User: The site on this NIPSNAP family protein from Devosia ginsengisoli mixes charged side chains with greasy patches across helices and strands. How does an antibody Fv satisfy both?

Target: MFVEQRVYTLKPGATPAFLDYYEQNGRAVQIGHLGNPVGYYSTEIGPLNQMVMSWYYASLDERTRKRQQLASDPEWMAYLKHAREWVTTQHTTILKPAPFFTEHLQAYIHRGRKS

Starting heavy and light chains: VH: QVQLQESGPGLVKPSETLSLTCTVSGGLIWYEDFHWGWIRQPPGKGLEWIGSIDYRETAYYNPSLKSRVTISVDTSKNQFSLKMNSMTAADTAVYYCARLQIILTYSGEILQSFSINYWGQGTLVTVSS VL: QSALTQPPSVSGAPGQRVAISCTGSSANIGAGVAVHWYQQLPRTAPKLLIYGNKNRPSGVPDRFSGSQSGTSASLVITGLQPEDEADYFCQSTEDGSNAVVFGTGTKVTVL

Model: It has to cover nonpolar surface without burying unpaired charges. Initially, heavy Glu32 and Asp33 pair with target Arg6, while nonpolar side chains in heavy CDR1 and CDR3 rest on either side. Numbering is sequential along each chain, not a standard antibody scheme. Every structure and binding effect here is computed rather than measured.

User: Does heavy Tyr31→His + Asp33→Ser + Ile103→Arg make the starting design a weaker binder?

Model: Yes, it is predicted to be weaker. Originally, heavy Tyr31 hydrogen-bonds to target Arg67 and lies against Ala71, Trp76 and Leu80. Heavy Asp33 pairs with target Arg6, and heavy Ile103 contacts target Thr64. The variant has no reliable placement, so its contacts are unknown. Lost packing and lost charge are both plausible causes.

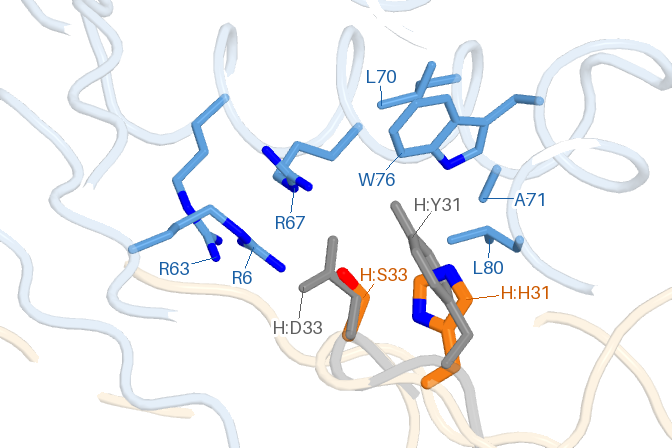
Heavy Tyr31→His + Asp33→Ser overlaid on the earlier pose near target Arg6, Arg67 and Trp76, with old side chains gray, new ones orange and target residues blue. Throughout, dashed lines are the polar contacts of just the one model drawn; the text follows the consensus of the predictions, so the two can differ.

User: How is binding affected by heavy Arg56→Gln + Ile110→Val?

Model: Positively, in the prediction, and this becomes the baseline. Heavy Gln56 keeps the hydrogen bond to the backbone of target Gln90, so that bond needs no positive charge. Heavy Val110 retains target Ile94 and adds Leu60, while heavy Glu32 gains a hydrogen bond to target Tyr8. Either mutation could be responsible.

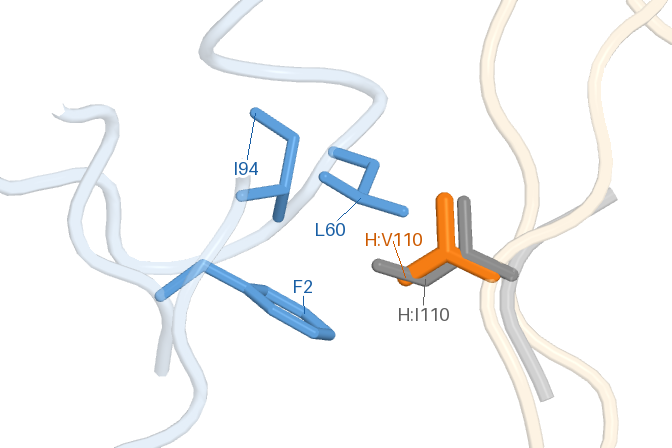
Heavy Ile110→Val beside target Phe2, Leu60 and Ile94.

User: Does heavy Asp33→Gly + Tyr55→Arg reduce the hold on the target?

Model: Yes, the predicted hold is greatly reduced. In the baseline, heavy Asp33 bridges target Arg6 and Arg67, and heavy Tyr55 hydrogen-bonds to the backbone of target Gln90. The variant's position is uncertain, but removing an acid and adding a base probably suits this arginine-rich site poorly.

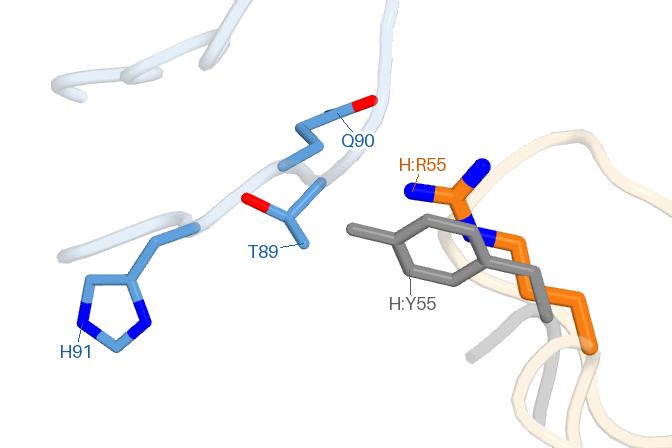
Heavy Tyr55→Arg near target Thr89, Gln90 and His91.

User: State how heavy Glu32→Leu + Tyr55→Arg + Thr105→Tyr alters the interaction.

Model: The modelled interaction is sharply diminished, with no dependable pose. Leucine cannot reproduce heavy Glu32's salt bridge to target Arg6 or its hydrogen bond to Tyr8. Arginine again replaces the ring at heavy 55, and tyrosine adds bulk where heavy Thr105 only grazes target Leu60. Their effects cannot be separated.

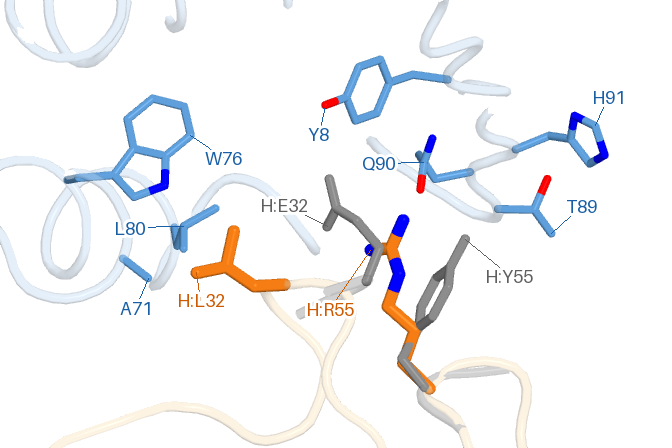
Heavy Glu32→Leu + Tyr55→Arg overlaid on the earlier pose near target Tyr8, Gln90 and His91.

User: Is heavy Asp33→Trp + Tyr106→Glu likely to strengthen binding?

Model: No, it is predicted to weaken it greatly. Tryptophan removes the charge that pairs with target Arg6 and Arg67. Heavy Tyr106 rests against target Phe2 and Lys96 and hydrogen-bonds to the lysine. Glutamate could in principle pair with that lysine, but it offers no ring for Phe2. No convincing arrangement emerges.

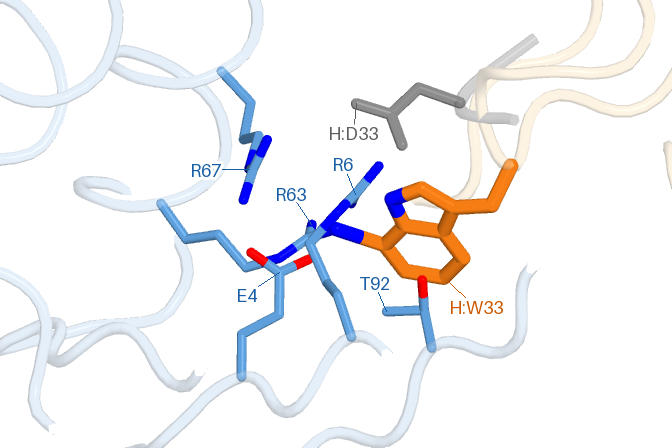
Heavy Asp33→Trp among target Glu4, Arg6, Arg63 and Arg67.

User: Is heavy Tyr106→Ile + Val110→Met a weaker or stronger partner?

Model: Weaker, by the prediction. Isoleucine lacks the hydroxyl heavy Tyr106 can offer target Lys96, and methionine is longer than the valine fitted against target Leu60 and Ile94. The new contacts are unresolved, but nonpolar character alone seems insufficient here.

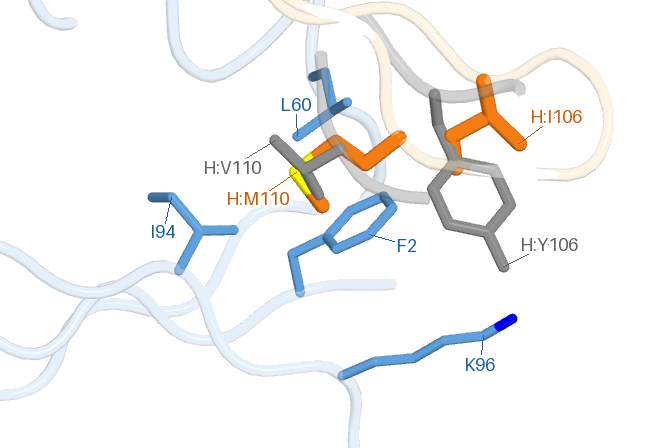
Heavy Tyr106→Ile + Val110→Met beside target Phe2, Leu60, Ile94 and Lys96.

User: Would heavy Tyr55→Arg + Tyr106→Leu make the binder weaker?

Model: Yes, far weaker in the model, and it cannot be placed with confidence. Two hydrogen-bonding rings go at once, one at target Gln90 and the other at Phe2 and Lys96. Each position has featured in earlier setbacks, so either may contribute.

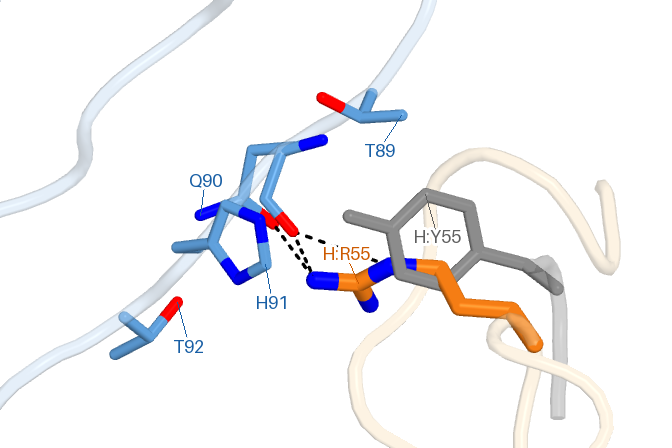
Heavy Tyr55→Arg alongside target Thr89, Gln90, His91 and Thr92.

User: What does heavy Tyr55→Phe + Asn117→Asp do to binding?

Model: It improves predicted binding, and both mutations enter the baseline. Heavy Phe55 gives up the backbone hydrogen bond and merely brushes target Gln90, so that bond appears dispensable. Heavy 117 has no persistent target contact before or after. Light Tyr51 gains packing against target Thr64, while heavy Glu32 loses packing against target Arg6. These shifts don't clearly explain the gain.

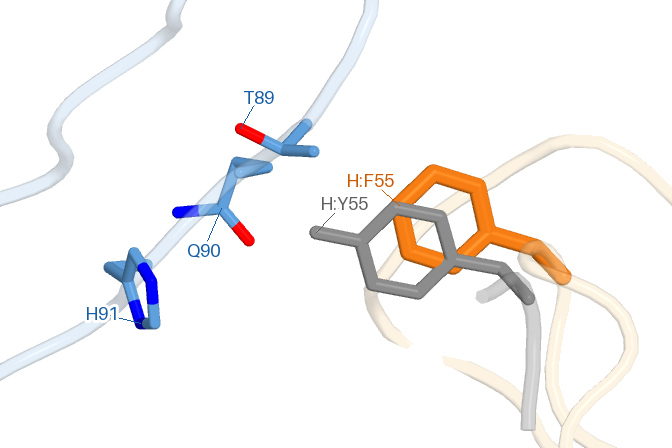
Heavy Tyr55→Phe near target Thr89, Gln90 and His91.

User: Does heavy Thr105→Ser + Gln112→Pro loosen the hold?

Model: Yes, the computed hold is reduced. Heavy 105 skims target Leu60 either way, and neither residue at heavy 112 steadily engages the target. Elsewhere, heavy Tyr31 loses its hydrogen bond to target Arg67, and light Tyr51 leaves target Thr64. Proline restricts the backbone, so altered loop shape is one possible cause.

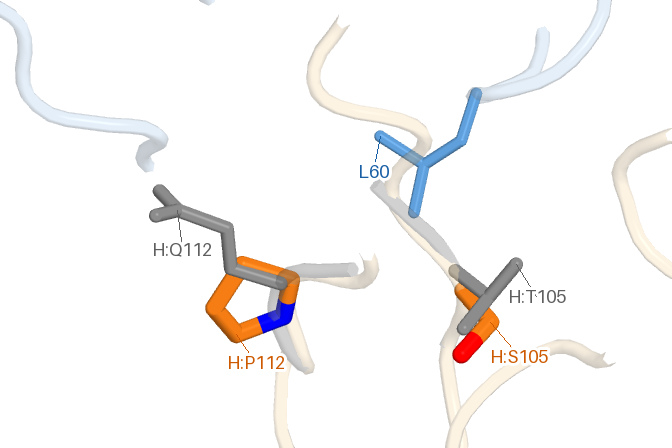
Heavy Thr105→Ser + Gln112→Pro with target Leu60.

User: Describe how heavy Gly27→Ala + Phe55→Arg changes the interaction.

Model: The predicted interaction is greatly diminished, leaving no trustworthy pose. In the baseline, heavy Gly27 only grazes target Met77, as heavy Phe55 does target Gln90. Alanine may constrain the loop. However, every design with arginine at heavy 55 fares much worse, which makes it a suspect even though it never appears alone.

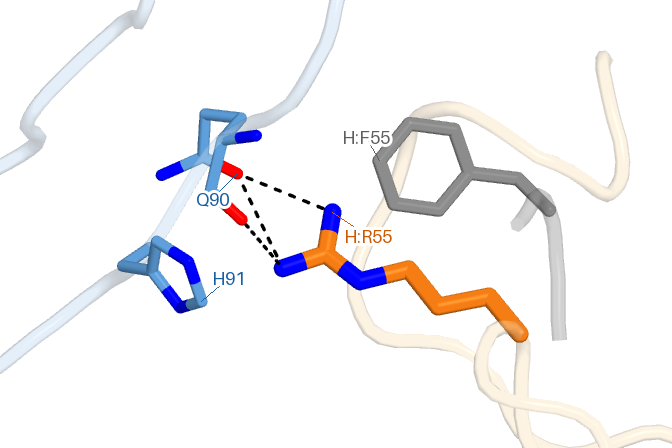
Heavy Phe55→Arg next to target Gln90 and His91.

User: Should heavy Tyr31→Arg + Glu32→Gln strengthen binding?

Model: No, binding is expected to be much weaker. Heavy Tyr31 hydrogen-bonds to target Arg67 and Trp76 while covering Ala71 and Leu80. Arginine would bring positive charge to that largely nonpolar patch, and glutamine cannot keep heavy Glu32's salt bridge to target Arg6. Without a settled pose, both explanations remain inferences.

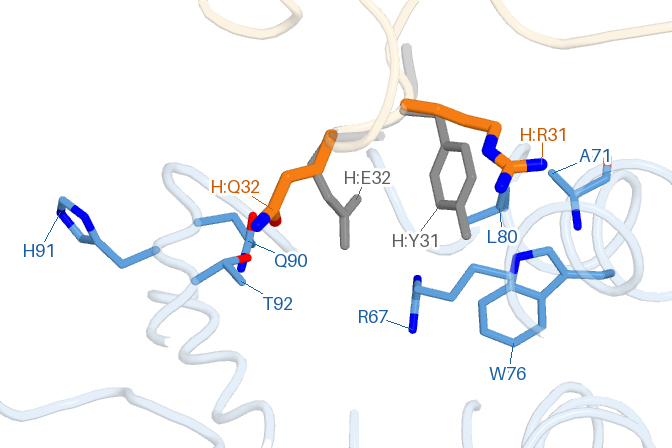
Heavy Tyr31→Arg + Glu32→Gln overlaid on the earlier pose near target Arg67, Trp76, Leu80 and Gln90.

User: Does heavy Ala59→Thr + Thr105→Ser + Val110→Ile give a weaker or stronger partner?

Model: A weaker one, the model suggests. Heavy 59 has no lasting contact in either form, and heavy 105 still brushes target Leu60. Heavy Val110 touches target Phe2, Leu60 and Ile94, whereas isoleucine misses Leu60. That fits a preference for valine, although Thr105→Ser also appears in an earlier weaker design.

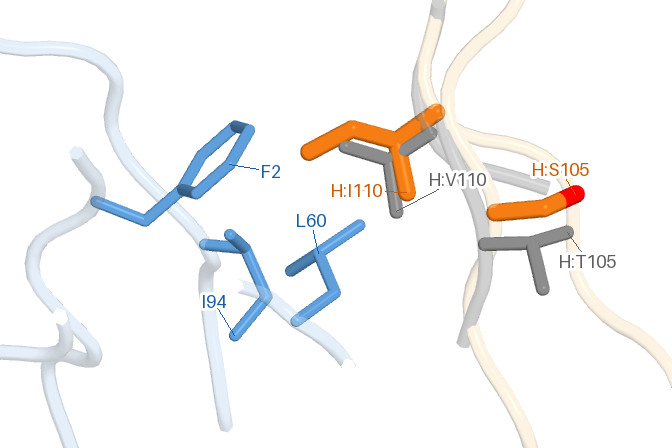
Heavy Val110→Ile + Thr105→Ser by target Phe2, Leu60 and Ile94.

User: Is the binder weaker with heavy Phe34→Tyr + Leu104→Tyr?

Model: Not weaker, just about equivalent in the prediction, so the baseline stays. Heavy 34 still rests on target Ala71, and heavy 104 on target Leu60, Arg63 and Ile94. Both sites seem to have room for tyrosine, though target Arg67 loses its hydrogen bond to heavy Tyr31 and its salt bridge to heavy Asp33.

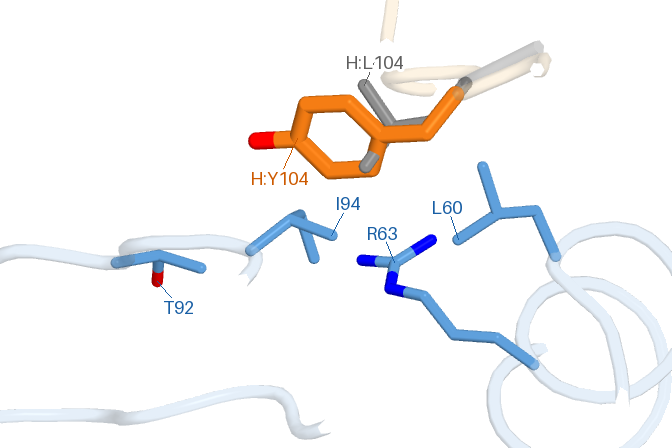
Heavy Leu104→Tyr with target Leu60, Arg63, Thr92 and Ile94.

User: How does binding respond to heavy Glu32→Gln + light Tyr51→Asp?

Model: Very negatively, as computed. Heavy Gln32 hydrogen-bonds to target Arg6 and Thr92, but the salt bridge and the bond to target Tyr8 are gone. In the framework, light Asp51 gives up tyrosine's packing on target Thr64 and just brushes Gln68. Heavy Tyr31 also loses its bond to target Trp76. A neutral amide seems a poor substitute for the acid, though the light mutation may share the blame.

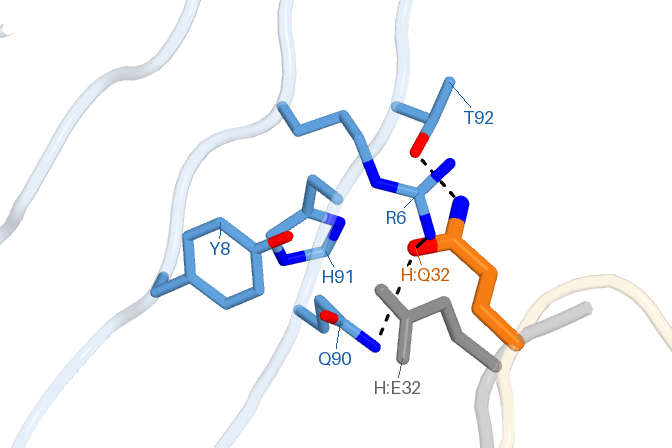
Heavy Glu32→Gln near target Arg6, Tyr8, Gln90 and Thr92.

User: Does heavy Gly26→Tyr + Leu104→Asn reduce the hold?

Model: Yes, the modelled hold drops steeply, and no pose is credible. Heavy Leu104 lies against target Leu60, Arg63 and Ile94, where a small polar amide would probably pack less well than leucine or tyrosine. Replacing heavy Gly26, which skims target Met77, with a bulky ring could also distort CDR1.

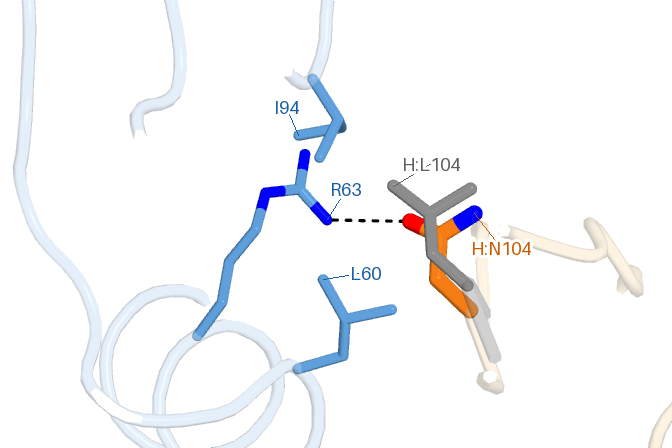
Heavy Leu104→Asn beside target Leu60, Arg63 and Ile94.

User: State how heavy Glu32→Asp + heavy Glu109→Arg + light Ala34→Gly alters the interaction.

Model: The predicted interaction is enhanced, and all three are carried forward. Heavy Asp32 bridges both target Arg6 and Arg67, where glutamate pairs only with Arg6, and it hydrogen-bonds to Gln90 instead of Tyr8. Heavy Asp33 trades target Arg6 for Arg63. Heavy Trp30 gains target Leu80, heavy Tyr31 swaps its bond to target Trp76 for one to the Arg67 backbone, and heavy Val110 loses target Ile94.

The shorter acid may organize the charges better. Heavy 109 and light 34 make no steady target contact before or after, but indirect contributions remain possible.

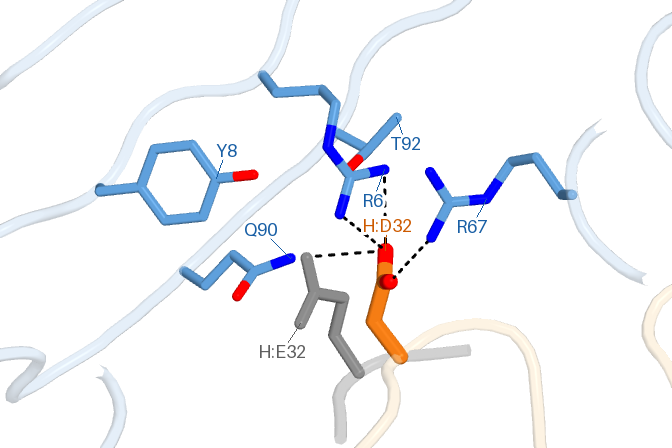
Heavy Glu32→Asp among target Arg6, Tyr8, Arg67, Gln90 and Thr92.

User: Which design is best overall?

Model: That last one, which is predicted to bind far better than the start, with moderate confidence in its interface. It carries heavy Glu32→Asp + Tyr55→Phe + Arg56→Gln + Glu109→Arg + Ile110→Val + Asn117→Asp, with light Ala34→Gly.

Final sequences: VH: QVQLQESGPGLVKPSETLSLTCTVSGGLIWYDDFHWGWIRQPPGKGLEWIGSIDFQETAYYNPSLKSRVTISVDTSKNQFSLKMNSMTAADTAVYYCARLQIILTYSGRVLQSFSIDYWGQGTLVTVSS VL: QSALTQPPSVSGAPGQRVAISCTGSSANIGAGVGVHWYQQLPRTAPKLLIYGNKNRPSGVPDRFSGSQSGTSASLVITGLQPEDEADYFCQSTEDGSNAVVFGTGTKVTVL

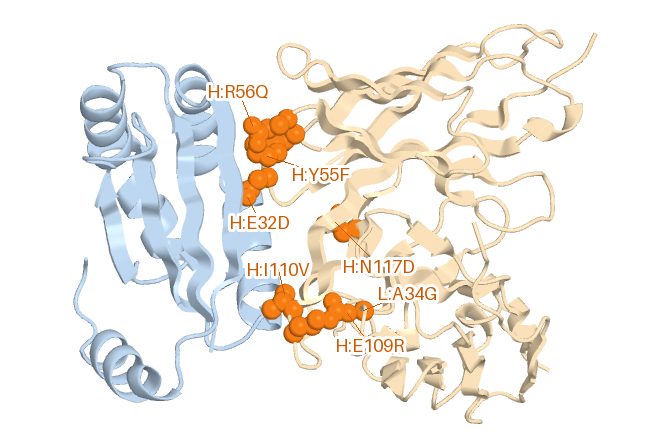
The whole final complex, with the target pale blue, the binder pale orange and side chains that differ from the start as orange spheres.

User: What does this target want from a binder?

Model: The predictions favor acids at heavy 32 and 33, facing target Arg6, Arg63 and Arg67. Aspartate fills both positions in the best design, although heavy Asp33 sits near the like charge of target Glu4.

On one side, heavy Leu28, Trp30, Tyr31 and Phe34 supply large nonpolar surfaces for the region around target Ala71 and Leu80. On the other, the favored set is leucine or tyrosine at heavy 104, tyrosine at 106 and compact valine at 110, covering target Phe2, Leu60, Ile94 and Lys96. An uncharged ring at heavy 55 suits target Gln90, and light Lys54 and Asn55 provide polar partners for target Asp61.

The predictions argue against neutralizing either acid, putting arginine at heavy 55, replacing heavy Tyr31 or Tyr106, or placing a small polar residue at heavy 104. Because the mutations all come in combinations, these preferences remain inferences.